# Designing a minibinder against a four helix bundle protein

The target was a four helix bundle protein from an unclassified member of the Bacteroidota, and the chain used may be a single domain of it. The site was a mostly helical surface with both nonpolar and charged side chains.

Target sequence: MSELRPRTKRFAVAIFRFCDALPEGPSVRVIRRQLMRSASSIGANYRAACHARSRAEFLSKMSVAEEEADETEYWLELLDELDHAPEVPLSKLRDEAHQITSMIIASIKTARKEQ

Starting sequence of the 70-residue minibinder: MSREDEIYEALLRVIEGDPEAKKLLETAESEEQFKSLASVFILLDIPDVSDEDAKAVAERAYREREARRQ

A model of the two together, with the target as the first chain:
């Protein structure tokens, strides 16, 4: 819905701020780049879904947003496994990513049921 | 009460409720690191905050920490 549009944008900004606070290092640099790309793509694809001209186009864009949300959760998990990030903000970002993923999945299910 | 004041007060409640978040912000080594971390907490824990407001409140929180250190 429209609430998810500003929420995914705020999430992307929060990810960027979090990445700005991460330590330097080659593994962190790789993950930071991937995380920034995937997190910002969630909102970009959700925005495209909001402008969809058909249910099929909407579902296609939402499926991409779901994939990007899942990838974002993966990169956050990897940061946790490698102990590269402060735990409190990481935990908050993982929880928000999970909530955004759940909302996207719910939206897809709703769109599939409508005639 | 201004919107900035409301967000700042909300940030203080988030920090007070989370000793590890409080410690993280108190021990941040640079102004940039402090403001980046504070912005994460603001954007995630406080509803309906724009990036502009998050930056302003993070800046204020940094100044308040520096004032306490004197």

The site spanned two stretches of the target, Arg10 to Ala21 and Pro86 to Glu96. No binder here was made or tested, and all structures and binding effects are predictions. Each design applied one edit to the running best, which was initially the starting binder.

## Helices 2 and 3 of the binder

The first design carried L24Q. In binder helix 2, Leu24 had rested against the target's Pro86 and Pro89. This design was predicted to bind much worse, and no reliable placement on the target emerged. Proline rings offer nonpolar surface, which probably suited leucine better than a polar amide. The edit was dropped.

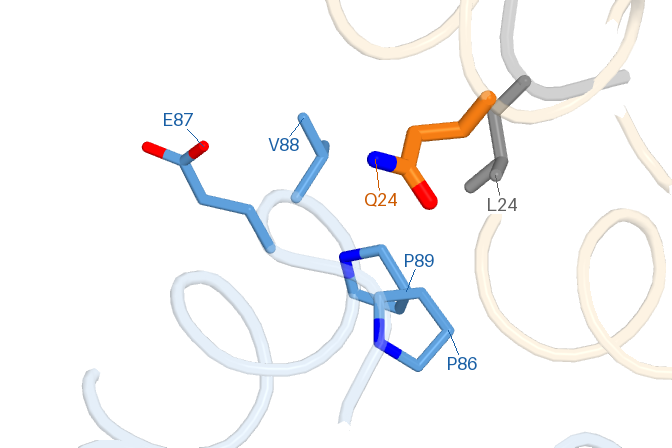
L24Q near target Pro86, Glu87, Val88 and Pro89, with the old side chain gray, the new one orange and the target's residues blue. In every panel, a dashed line is a polar contact in that particular model; the description keeps to bonds found in a majority of the models.

V40R changed helix 3, where the binder's Val40 had touched target Arg17 and Phe18. The modelled interaction got far weaker, so valine stayed. The binder's position became uncertain, plausibly because a long, positive side chain fitted badly into a small space beside the target's own arginine.

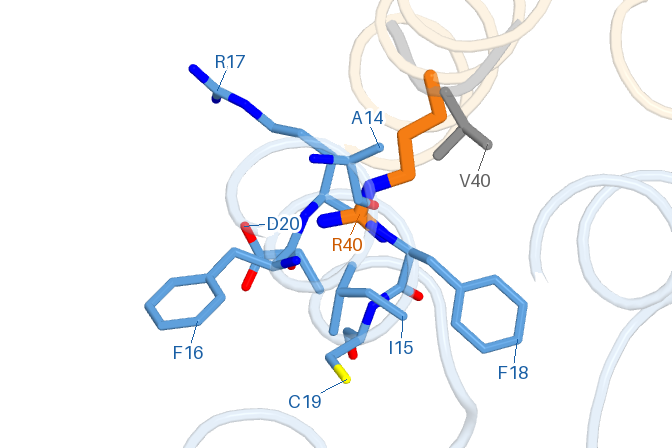
V40R laid onto the earlier design's pose, with target residues Ala14 through Asp20.

The next edit, V40T, replaced the same valine against target Arg17 and Phe18. It was expected to hurt greatly and was discarded. Again there was no dependable model of the complex. Threonine has nearly the shape of valine, with a hydroxyl in place of a methyl, so the likely cost was burying a polar group.

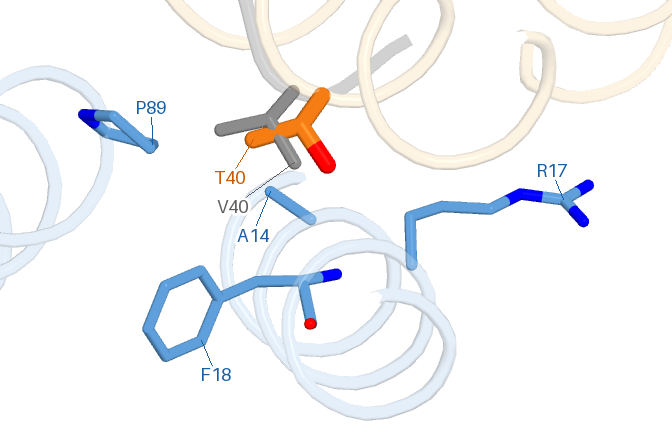
V40T with target Ala14, Arg17, Phe18 and Pro89.

## Helix 4 and the middle of helix 3

In binder helix 4, D51S replaced an aspartate that had touched target Val13 and formed a salt bridge with target Arg17. Predicted binding was essentially unchanged, and the running best kept Asp51. The serine only grazed Val13 and made no salt bridge. That charge pair apparently added little, as is common when water competes for both partners.

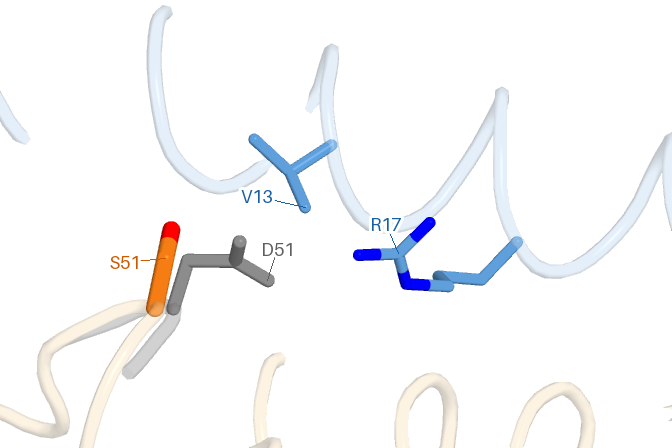
D51S with target Val13 and Arg17.

F41Y added a hydroxyl to the binder's Phe41, whose ring in helix 3 had lain against target Val88, Pro89 and Lys92. The design was predicted to bind worse and was set aside. Tyrosine kept Pro89 and Lys92 but lost Val88. Meanwhile, binder Leu24 shifted from target Pro86 toward Glu87 and Val88, and binder Leu37 also reached Val88. The hydroxyl may have been awkward to accommodate in this nonpolar patch.

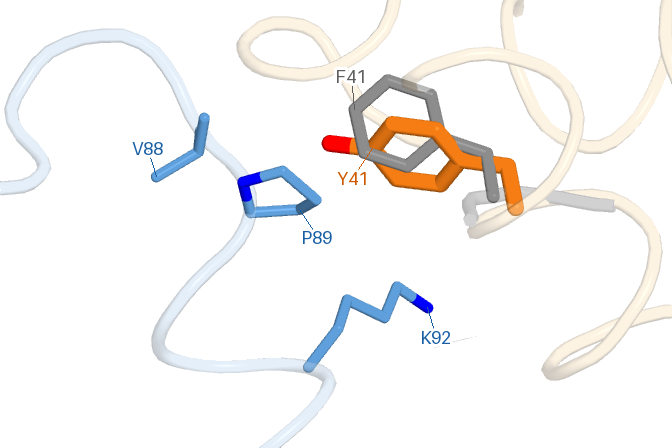
F41Y with target Val88, Pro89 and Lys92.

With V40Y, an aromatic ring took the place of the valine that met target Arg17 and Phe18. A far weaker modelled interaction followed, with no trustworthy binding arrangement, and Val40 remained. Tyrosine was probably too bulky. Taken with arginine and threonine, it suggested that this position needed to be both compact and nonpolar.

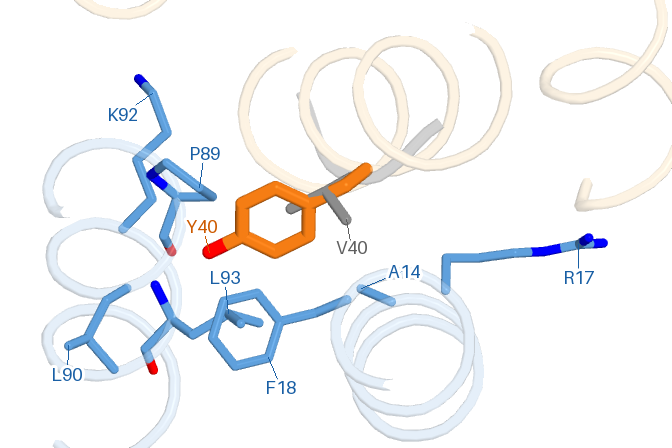
V40Y laid onto the earlier design's pose, with target Ala14, Arg17, Phe18, Pro89, Leu90, Lys92 and Leu93.

## Helix 2 opposite target Val88

E20R reversed the charge of the binder's Glu20, which had contacted target Val88. This design was predicted to bind better and became the running best. Arginine kept the Val88 contact and added a salt bridge to target Glu87. The gain probably came from placing a positive side chain, instead of a negative one, near that acidic residue.

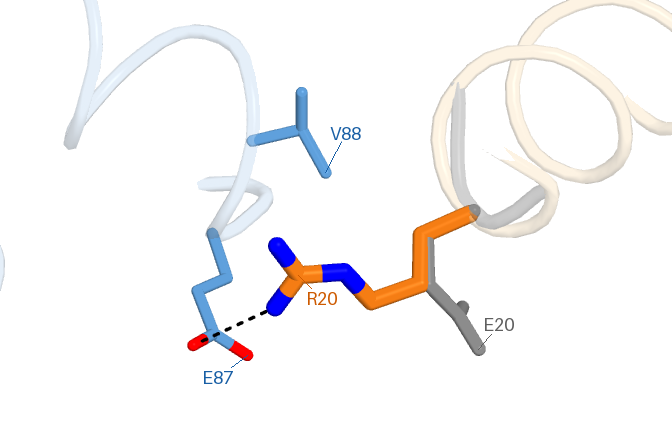
E20R with target Glu87 and Val88.

R20M then exchanged that arginine, paired with target Glu87 and touching Val88, for methionine. The modelled interaction got much weaker, and Arg20 was retained. Methionine still reached Val88 but could not form the salt bridge, suggesting that nonpolar contact alone was no substitute for the charge.

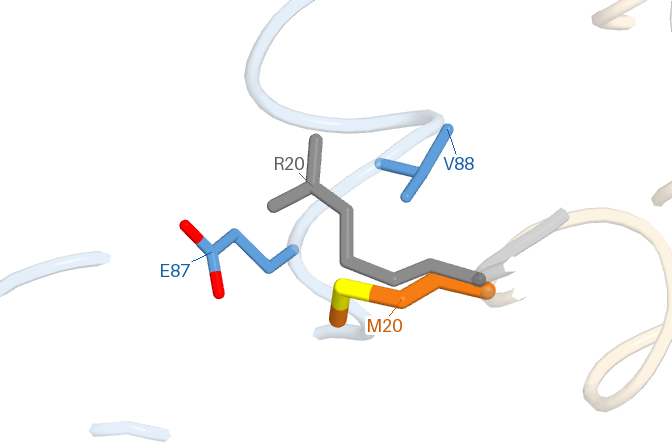
R20M with target Glu87 and Val88.

## Where helices 2 and 3 meet the target

S36N altered a serine in binder helix 3 that had only brushed target Arg17, Asp20 and Ala21. The edit was expected to help, and it joined Arg20 in the running best. Asparagine made fuller contact with those same residues. Its slightly longer side chain may have closed a gap while staying polar enough for charged neighbours.

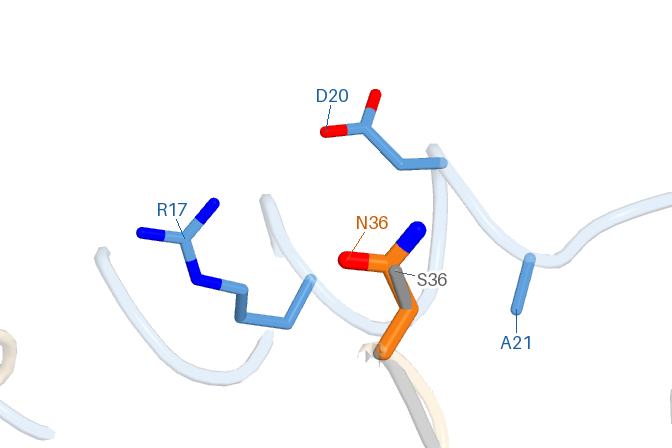
S36N with target Arg17, Asp20 and Ala21.

F41M put a flexible chain in place of the ring that covered target Val88, Pro89 and Lys92. The resulting design was predicted to bind worse, so Phe41 stayed. Methionine merely skimmed Val88 and Lys92. Binder Val40 picked up target Pro89, while binder Asn36 lost target Asp20 and Ala21. Although nonpolar, methionine seemed unable to replace the broad face of the ring.

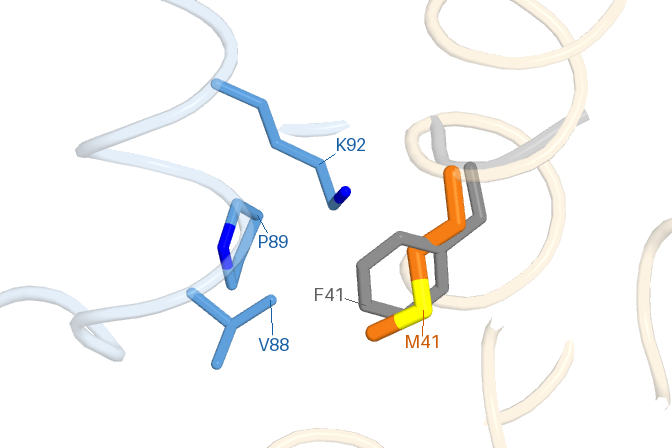
F41M with target Val88, Pro89 and Lys92.

In R20Q, a neutral amide replaced the binder arginine that engaged target Glu87 and Val88. This was expected to hurt and was not kept. Glutamine held on to Val88 without the salt bridge. Elsewhere, binder Asn36 lost target Asp20, and binder Asp51 lost target Val13. Both neutral replacements had now fallen short of arginine, which pointed to a role for its charge.

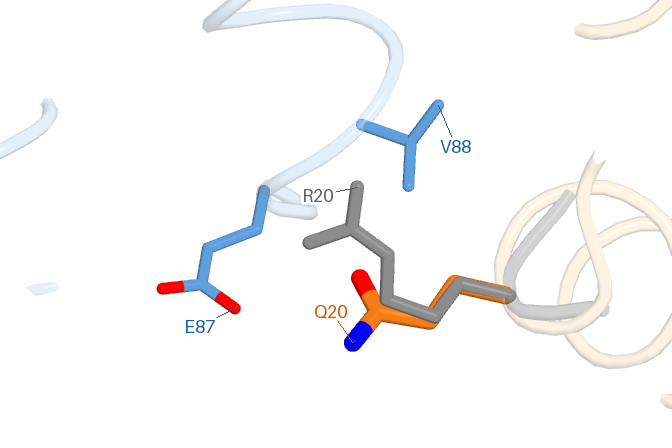
R20Q with target Glu87 and Val88.

A21V enlarged the binder's Ala21, a helix 2 residue that had scarcely reached target Val88. The modelled interaction got stronger, and the running best now held Arg20, Val21 and Asn36. Valine sat properly against Val88, although binder Asn36 lost its contact with target Asp20. The added methyl groups probably filled empty space beside a nonpolar partner.

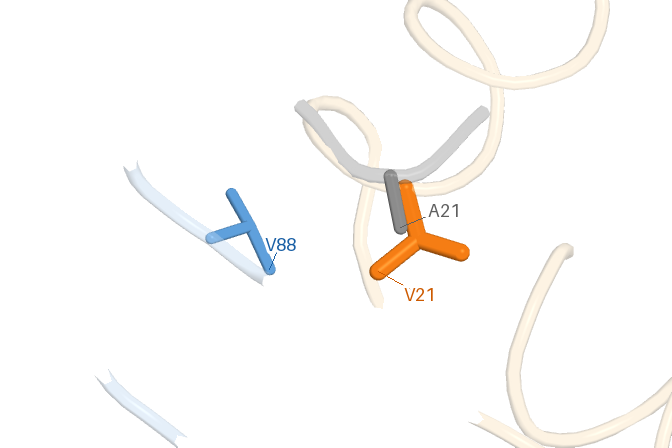
A21V with target Val88.

## Along helix 3

F41E introduced a negative charge where the binder's phenylalanine had met target Val88, Pro89 and Lys92. The design was predicted to bind far worse and was dropped. Glutamate touched Lys92 and formed a salt bridge with it, but gave up Val88 and Pro89. The new charge pair apparently could not repay the lost nonpolar packing.

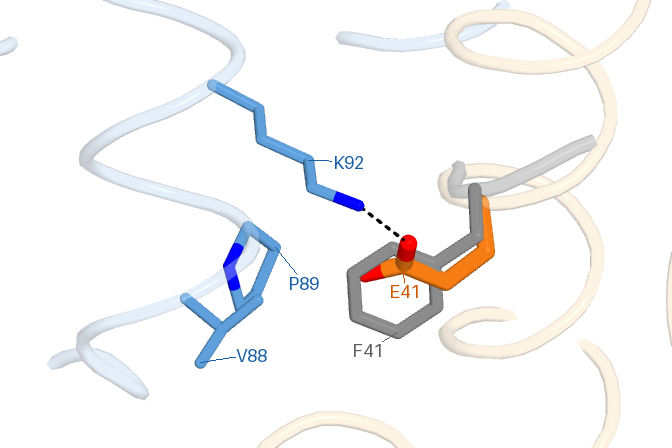
F41E with target Val88, Pro89 and Lys92.

F41Y came up again, now on the binder carrying Arg20, Val21 and Asn36, where Phe41 still touched target Val88, Pro89 and Lys92. This time it was expected to hurt severely, and phenylalanine stayed. Tyrosine preserved those contacts, and binder Val40 even gained target Leu93, so the contacts did not explain the result. A poorly accommodated hydroxyl remained a possible reason for both tyrosine outcomes.

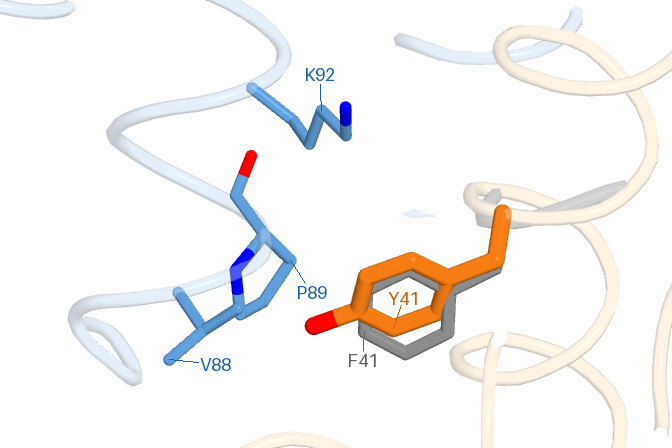
F41Y with target Val88, Pro89 and Lys92.

N36R lengthened the binder's Asn36, which by then lay against target Arg17 alone. The modelled interaction got weaker, leaving the running best unchanged. Arginine left Arg17, touched target Asp20 and Ala21, and hydrogen bonded to the backbone of Asp20. Its length, or its positive charge near Arg17, may have outweighed those new contacts.

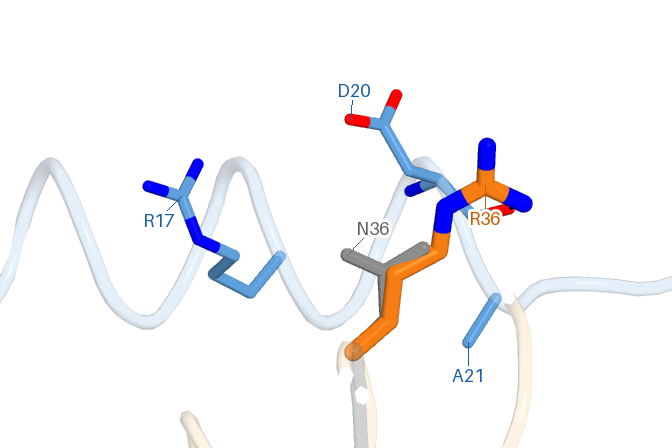
N36R with target Arg17, Asp20 and Ala21.

L43F placed a ring where the binder's Leu43 had nestled against target Arg10, Val13 and Ala14. This design was predicted to bind worse and was not carried forward. Phenylalanine kept Val13 and Ala14, and its backbone hydrogen bonded to Arg10. Binder Asn36 regained target Asp20, but binder Leu24, Asp45 and Asp51 lost their packing with target Pro86, Lys92 and Val13, respectively. Such scattered changes suggested that the larger side chain had nudged the whole binder.

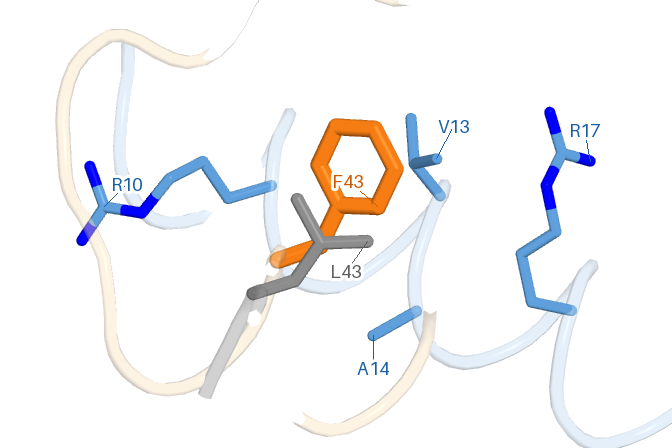
L43F with target Arg10, Val13, Ala14 and Arg17.

L44K changed the binder's Leu44, which had bridged both stretches of the site by touching target Ala14, Lys92, Leu93 and Glu96. The edit was expected to hurt badly, and leucine was kept. No credible placement of the binder was found. Despite the nearby Glu96, lysine would probably have buried a charge between Ala14 and Leu93, close to the like-charged Lys92.

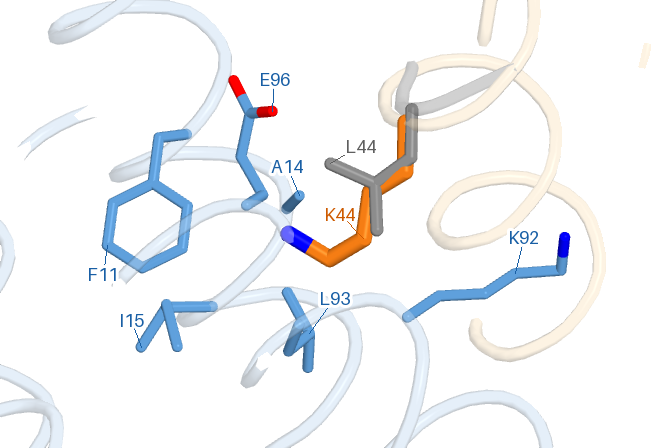
L44K laid onto the earlier design's pose, with target Phe11, Ala14, Ile15, Lys92, Leu93 and Glu96.

## What the target wants from a binder

The best design overall combined E20R, A21V and S36N. It was predicted to bind far better than the starting binder, and its interface was modelled with confidence.

Final sequence: MSREDEIYEALLRVIEGDPRVKKLLETAESEEQFKNLASVFILLDIPDVSDEDAKAVAERAYREREARRQ

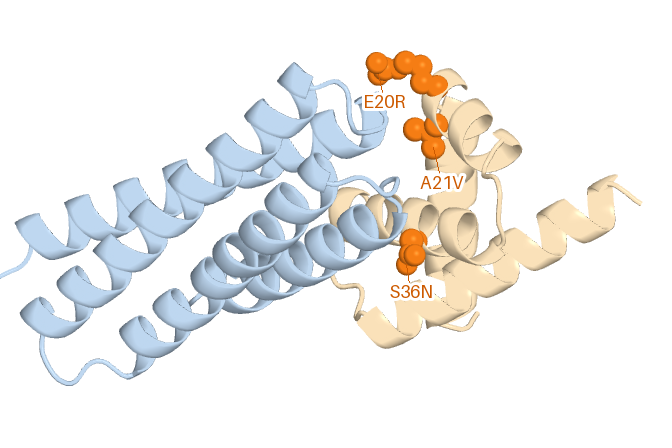
The whole final complex, with the target pale blue, the binder pale orange and the side chains that differ from the start as orange spheres.

The predictions favored a nonpolar core on binder helix 3. It comprised compact Val40 against target Arg17 and Phe18, aromatic Phe41 over target Val88, Pro89 and Lys92, Leu43 beside target Val13 and Ala14, and Leu44 between target Ala14 and Leu93. On binder helix 2, they favored Leu24 against the target's prolines and Val21 against target Val88.

Around that core, the predictions preferred a modest polar side chain, asparagine, at binder position 36, and arginine at position 20. The salt bridge from Arg20 to target Glu87 was absent from the final model, so a generally favorable charge may have mattered more than a fixed pairing. Binder position 51 tolerated serine in place of aspartate.

The changes to avoid, by these predictions, were polar or charged groups at binder positions 24, 40, 41 and 44, extra bulk at 36, 40 and 43, loss of the ring at 41, and loss of the positive charge at 20. A new salt bridge or hydrogen bond did not make up for disturbed packing in the core.